# Side-chain replacements in a minibinder for a HicB-like antitoxin

The target is a HicB-like antitoxin domain-containing protein from Bacillota.

Target sequence: MKVVYPILVKQDENCYLVYIPDFDGYTEGNSFIDALEMAKDYIGLSGIHLEDEKKSLPNMSTEEEARKIAKEKSDGDFDFSNGTLAYVDVDLKKYRSKVRNLSVKKNCTIPMWLSEEAEEAGINFSRVLQEALVKTLGSK

Starting binder: NRIFSDKGLKLMLKKIAENGDAAGIYHIVRQVRDEELREELLEELLEAVREGKSVEELAAIVRRYYAQ

Predicted complex (target, then binder):
Amino acid sequence: MKVVYPILVKQDENCYLVYIPDFDGYTEGNSFIDALEMAKDYIGLSGIHLEDEKKSLPNMSTEEEARKIAKEKSDGDFDFSNGTLAYVDVDLKKYRSKVRNLSVKKNCTIPMWLSEEAEEAGINFSRVLQEALVKTLGSK
Amino acid sequence: NRIFSDKGLKLMLKKIAENGDAAGIYHIVRQVRDEELREELLEELLEAVREGKSVEELAAIVRRYYAQ
């Protein structure tokens, strides 16, 4: 499913600073196009994190809402409310496949003697577990 | 590696330090191309956030990894 959110971009010398009101997040690009891509990356990470926690994604703000959020969040150092508005779309399914190398921690319990012998042998527990799971899934 | 400006990095880290923004942490960490260094940065940055390190201390950590 694709989601769309407003972002506010302000150029500061050769940097394009970004505020993402609906996620209350910041990023930066080295060009306007790069700033759009960095915003998509931040939104994708936030979106999959919320989905993994079984939380709702924020609703898309209108331009007026986005600028109001930005104004209220300014700390006096950098005000994004008068920045360039853009909308970015993110396909969360496609984003998940792009981040295929993200590790997932799984807690498991094994006998102490097995843990100690595996450590003595220099065995990489995660690698062995992954190989065994792939083999088991393919045995059907 | 990507290098964020001082202002951009401070904006991201201020949010992280105040609220523990997990997505922001991963966003910063992903800019490191080397997989092993990404894992090291993630671990060090998460620990520093849990300890309540300042934005300046967090920035020093990130810059050290970005310089590699």

All structures and binding outcomes described here are computed, and none has been measured.

## V29->A

Replacing V29 with alanine leaves predicted binding about the same. Neither side chain makes steady contact with the target from this position in the binder's second helix, so the smaller one has little to lose. The starting design remains the incumbent, the best design so far.

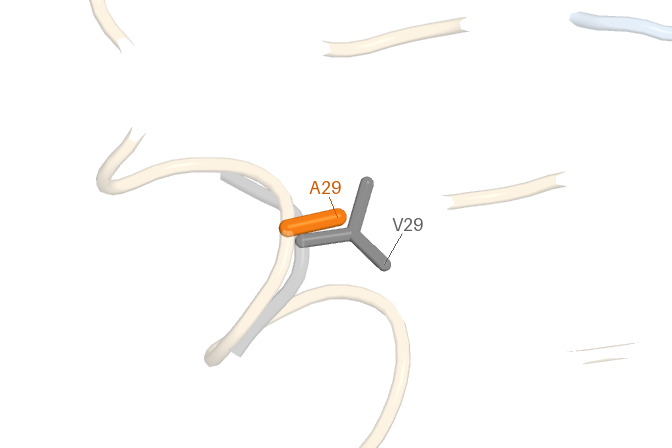
V29->A, with no target residue near enough to draw; close-ups show old side chains in gray, new ones in orange and target residues in blue. Only one of the repeated predictions is pictured each time, with dashes for its possible hydrogen bonds; the text goes by what most predictions agree on, which may be fewer bonds.

## I3->F/F4->K/L11->K/R30->A

This variant is predicted to bind more weakly and is set aside. The binder shifts, and its new F3 packs against target E28 and M38, where F4 previously lay. K11 forms a salt bridge with target D75 but lacks leucine's packing on F80, while A30 loses arginine's bonds to target D41 and Y95. These losses may outweigh the gains, although no single replacement can be blamed.

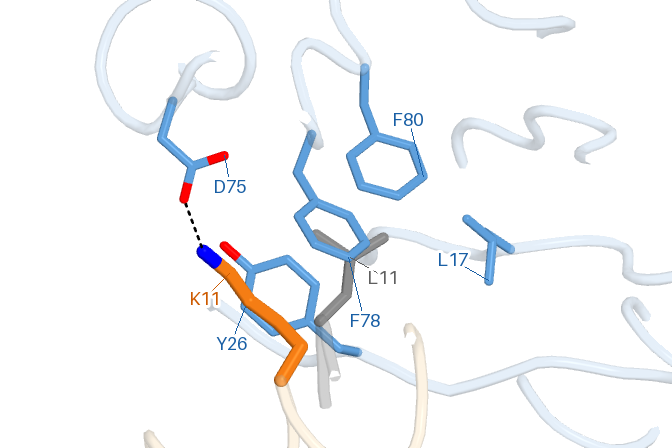
L11->K with target L17, Y26, D75, F78 and F80.

## A23->L

With leucine at position 23, the design comes out behind in the prediction. The alanine, in the second helix, fits against target Y42, L45 and S46. Leucine reaches target H49 but leaves Y42, and the hydrogen bond from binder D21 to that tyrosine disappears. A small side chain probably lets the helix sit closer, and A23 stays.

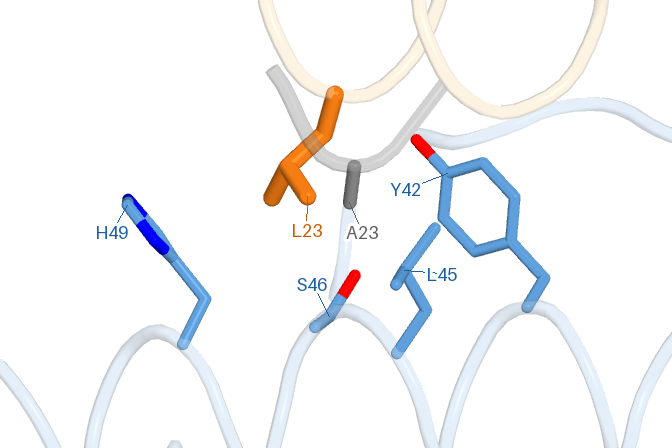
A23->L with target Y42, L45, S46 and H49.

## A22->L

The A22->L variant is predicted to bind more tightly and becomes the incumbent. Alanine at this second-helix position only grazes target H49, whereas leucine is long enough to pack against its ring. Elsewhere, binder Q31 gains packing on target M38 and binder E35 a hydrogen bond to target S103, while binder R30 loses its bond to Y95. The added nonpolar contact at H49 plausibly contributes to the gain.

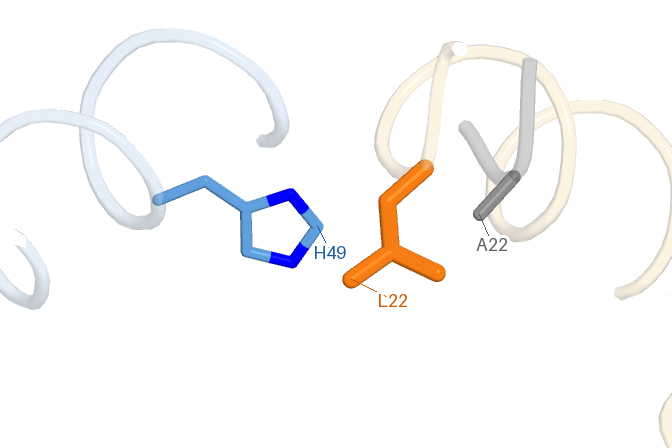
A22->L with target H49.

## E36->N

Asparagine in place of E36 makes no appreciable difference to the score. The glutamate, in the third helix, only brushes target N124, and asparagine finds no steady partner. Binder E35 also loses its hydrogen bond to target S103, suggesting that this bond matters little. The incumbent stands.

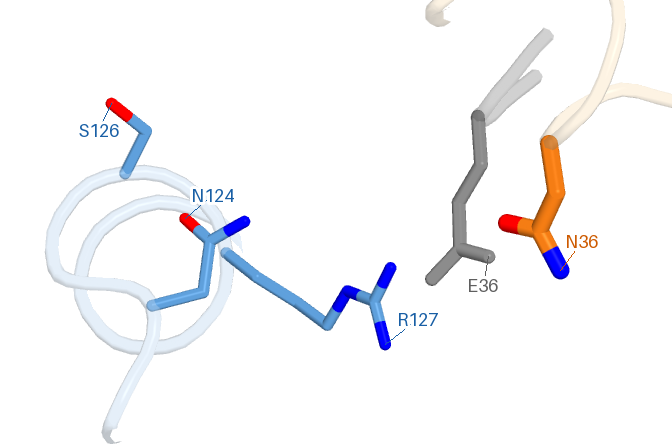
E36->N with target N124, S126 and R127.

## I3->K

The I3->K variant runs level with the incumbent in the prediction and is not adopted. Both side chains in this N-terminal loop position scarcely reach target E28, so the new positive charge yields no salt bridge. Binder L22 loses its packing on target H49 without evident cost, a caution against crediting that contact alone for the earlier gain.

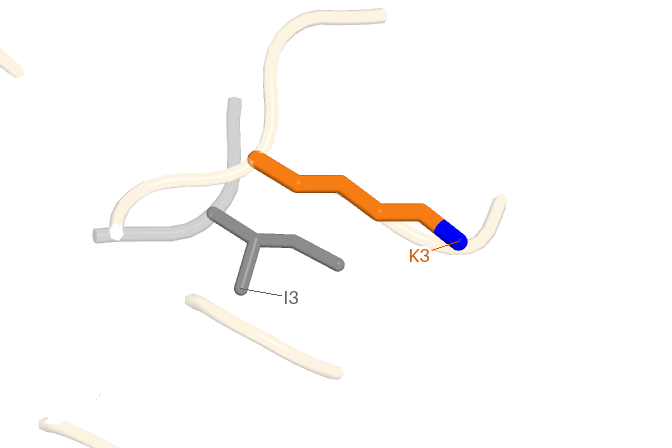
I3->K, with no target residue near enough to draw.

## R2->Q/F4->N/A23->W/R30->L

These replacements give a design expected to be a much weaker binder, and the incumbent stays. Q2 loses arginine's salt bridge with target D34, and neither Q2 nor N4 keeps the packing on target M38. L30 packs against target L45 and L102 but cannot pair with D41. With bulky W23 also present, the binder shifts position. Lost charge pairs, lost packing and crowding could all contribute.

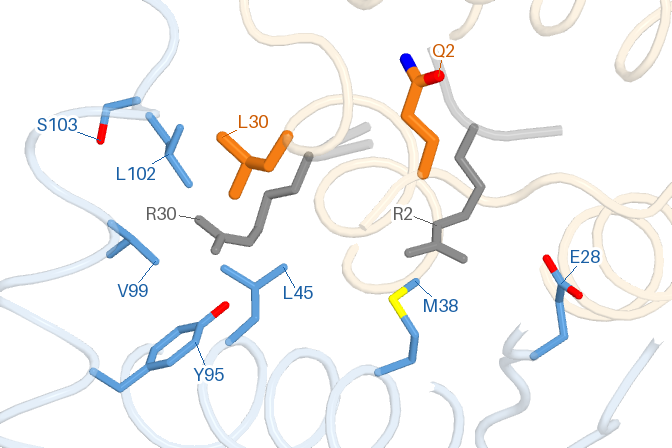
R30->L and R2->Q with target E28, M38, L45, Y95, V99, L102 and S103.

## K7->R

Predicted binding is essentially unchanged by K7->R, so lysine is retained. From the first helix, either residue forms a salt bridge with target D12 and lays its chain against L17 and F78. Both offer a positive tip on a long aliphatic stem, which probably makes them interchangeable here.

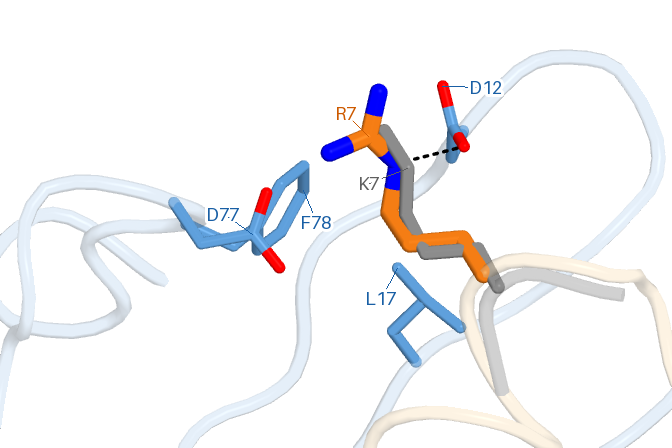
K7->R with target D12, L17, D77 and F78.

## K15->E/A23->Q/Q31->N/E36->D

This combination falls far behind in the prediction and is dropped. K15, in the first helix, donates hydrogen bonds to the backbone of target F23 and D24. Glutamate cannot do so, and it brings a negative charge close to D24, although it pairs with target K73. Q23 hydrogen-bonds to target H49 but leaves L45, and the shorter N31 hardly reaches target M38. A new salt bridge from D36 to target K105 does not make up the difference. The charge reversal is a plausible cause, but it is not tested alone.

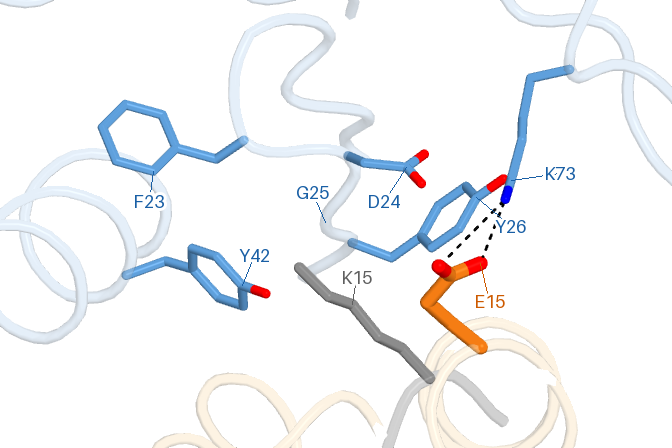
K15->E with target F23, D24, G25, Y26, Y42 and K73.

## G24->I

Isoleucine at position 24 is inferior by the score, and glycine is kept. The branched side chain packs against target Y42, which glycine only skims. However, binder L22 loses contact with target H49, and binder Q31 with target M38. Bulk on this face of the second helix seems to disturb how the helix sits, at a cost greater than the local gain.

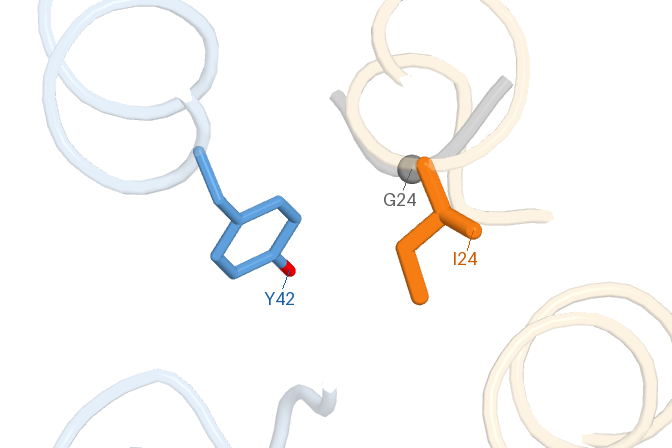
G24->I with target Y42.

## M12->Q/Y26->R/E35->P/Y66->Q

The prediction hardly separates this variant from the incumbent, which remains in place. Q12 packs against target Y26 and T27 as methionine does, suggesting that length matters more here than a nonpolar tip. Binder R26 keeps the contact with target L45 but not H49. P35 gives up the hydrogen bond to target S103, Q66 has no steady contact, and binder E36 gains a salt bridge with target K105. Small gains and losses may cancel.

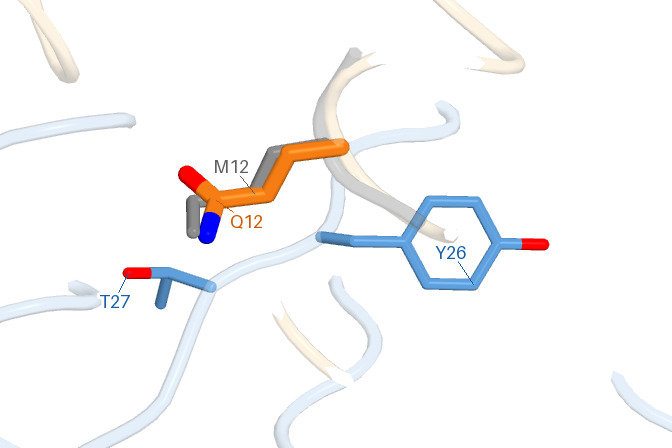
M12->Q with target Y26 and T27.

## L11->M/N19->H/E35->P/L46->A

These replacements leave the design about equal by the score and are not carried forward. M11, in the first helix, preserves leucine's packing against target Y26 and F80 and also reaches F78. A flexible nonpolar chain appears to suit this aromatic patch. Binder positions 19 and 46 have no steady target contact before or after, and P35 again removes the bond to target S103.

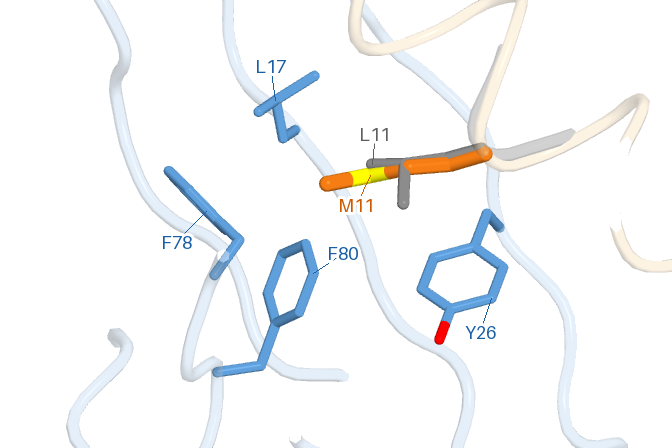
L11->M with target L17, Y26, F78 and F80.

## F4->W/D6->E/L42->A/K53->R

This variant comes out ahead in the prediction and becomes the incumbent, with all its replacements carried forward. W4 packs against target E28 and M38, as phenylalanine does, but offers a broader ring. Binder positions 6, 42 and 53 make no steady target contact in either design. Elsewhere, binder D21 and A23 gain packing on target Y42, and binder Q31 hydrogen-bonds to target D41. Tryptophan is the likeliest contributor, though indirect effects of the other replacements cannot be excluded.

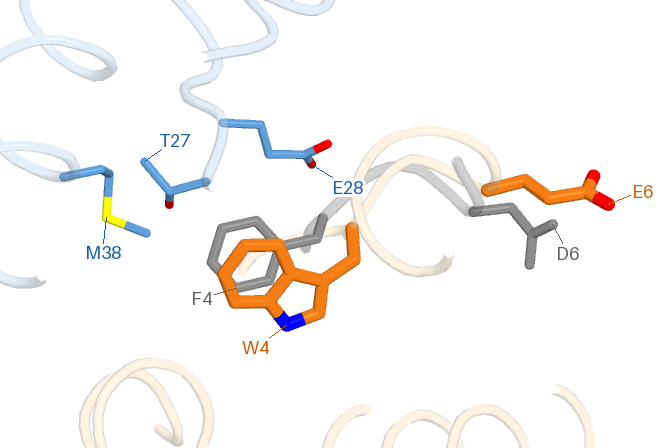
F4->W and D6->E with target T27, E28 and M38.

## W4->H/D21->V/Y26->S/E36->W

The resulting design is predicted to bind much more weakly and is discarded. H4 makes a backbone hydrogen bond to target E28 but lacks tryptophan's packing on E28 and M38. V21 loses both the hydrogen bond and the packing that aspartate makes with target Y42. Binder S26 still touches target L45, while W36 has no steady partner. Weakening the N-terminal loop and the grip on Y42 together may explain the large drop.

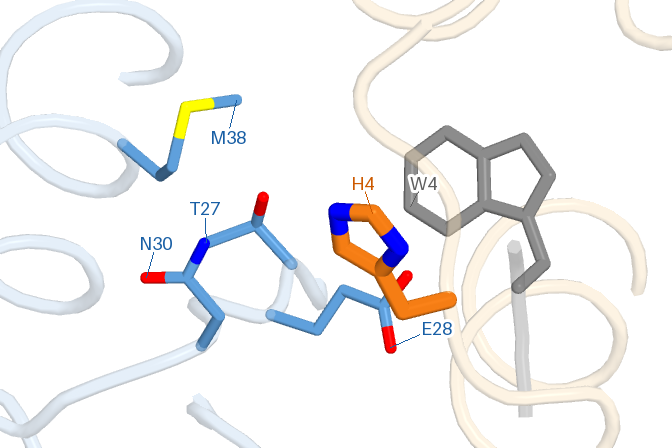
W4->H with target T27, E28, N30 and M38.

## E40->K

Reversing the charge at position 40 has no clear effect on predicted binding. Neither glutamate nor lysine makes steady target contact from this part of the third helix, and the rest of the interface is unaltered. The incumbent keeps E40.

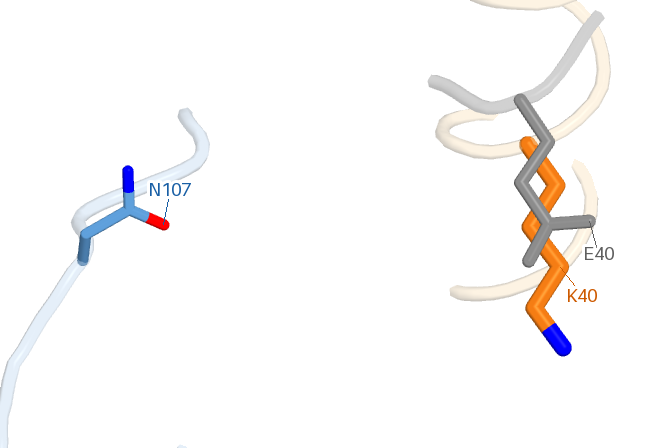
E40->K with target N107.

## K7->A

With alanine replacing K7, the design is expected to bind about as well as the incumbent, which is retained. A7 still touches target F78 but loses the packing on L17 and the salt bridge with D12. That bridge apparently adds little, perhaps because pairing the charges only just repays the cost of removing their surrounding water.

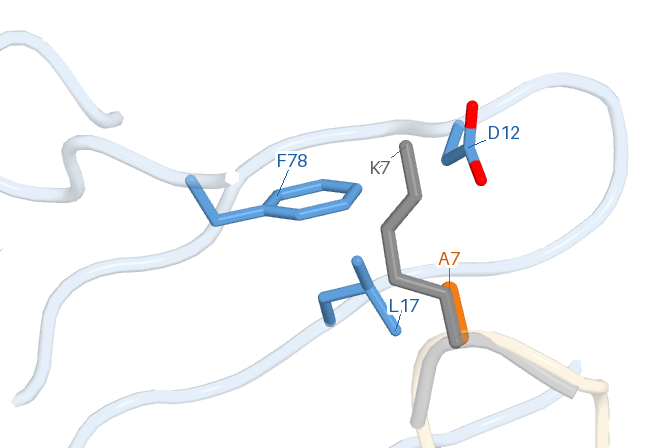
K7->A with target D12, L17 and F78.

## N1->S/W4->F/K7->R/E35->P

This set is inferior by the score and is not kept. F4 still packs against target E28 and M38, R7 preserves the salt bridge with target D12, and S1 and P35 have no steady partners. However, binder D21 and A23 lose their packing on target Y42, and binder Q31 loses its bond to D41. These are the contacts that arrived with W4. Since K7->R and E35->P appear in earlier neutral variants, the result supports a preference for tryptophan without isolating it.

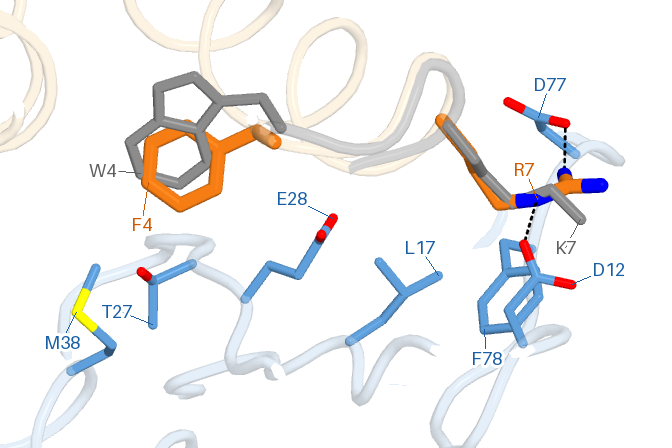
K7->R and W4->F with target D12, L17, T27, E28, M38, D77 and F78.

## R2->G/L9->M/Y26->M/E39->K

The variant is expected to be a weaker binder, so the incumbent holds. Glycine removes R2's salt bridge with target D34 and its packing on M38, and may leave the loop more mobile. M9 only grazes target E28, as leucine does, binder M26 preserves the contact with target L45, and position 39 still has no steady partner. Binder D21 also loses packing on target Y42. The missing arginine is the most direct explanation, though an unproven one.

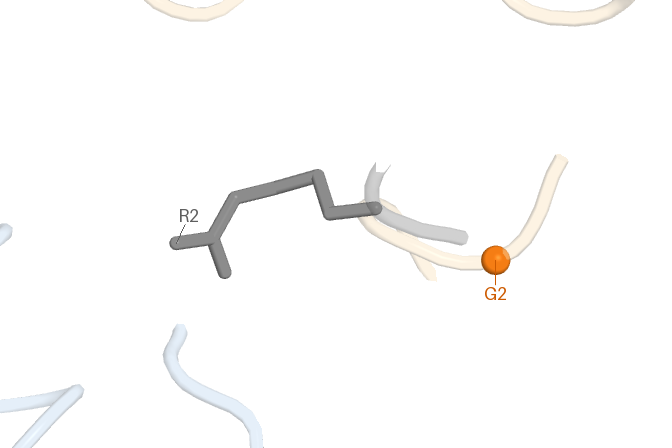
R2->G, with the old binder laid onto the new pose and no target residue near enough to draw.

## The resulting design and the target's preferences

The best design overall carries F4->W/D6->E/A22->L/L42->A/K53->R. It is predicted to bind more tightly than the starting design, and its interface is modelled with confidence.

Final binder: NRIWSEKGLKLMLKKIAENGDLAGIYHIVRQVRDEELREELAEELLEAVREGRSVEELAAIVRRYYAQ

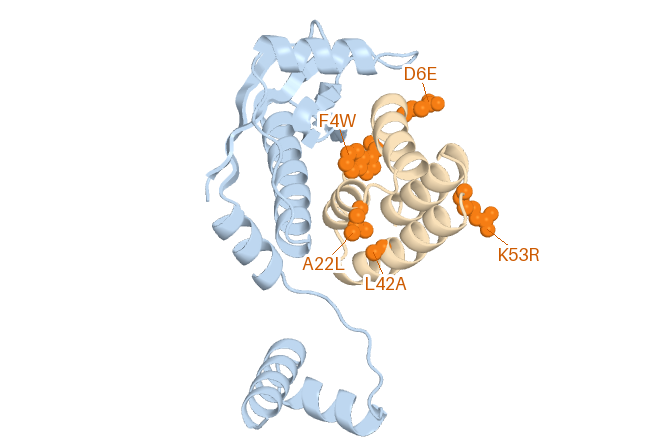
The whole final complex, with the target in pale blue, the binder in pale orange and side chains that differ from the start as orange spheres.

In the binder's N-terminal loop, the predictions favor a large aromatic residue at position 4, preferably tryptophan, against target E28 and M38, and arginine at position 2 beside target D34. In the first helix, they favor leucine or methionine at position 11 against the target's aromatic patch, and lysine at position 15 near the backbone of target F23 and D24. These preferences rest on combined replacements.

In the second helix, single replacements point to leucine at position 22, facing target H49, and to alanine and glycine at positions 23 and 24, beside target Y42. Less directly, the predictions favor binder D21 as a hydrogen-bond partner for Y42, and binder R30 and Q31 as partners for target D41. Binder S5 bonds to target E28 and binder H27 to target T27 and D41, but neither is varied, so their importance is untested.

Binder positions 3, 7, 29, 36 and 40 tolerate the single replacements tried. The changes to avoid, according to the predictions, are added bulk at positions 23 and 24 and, more tentatively, a small or polar residue at position 4, a negative charge at position 15 and removal of the arginines at positions 2 and 30.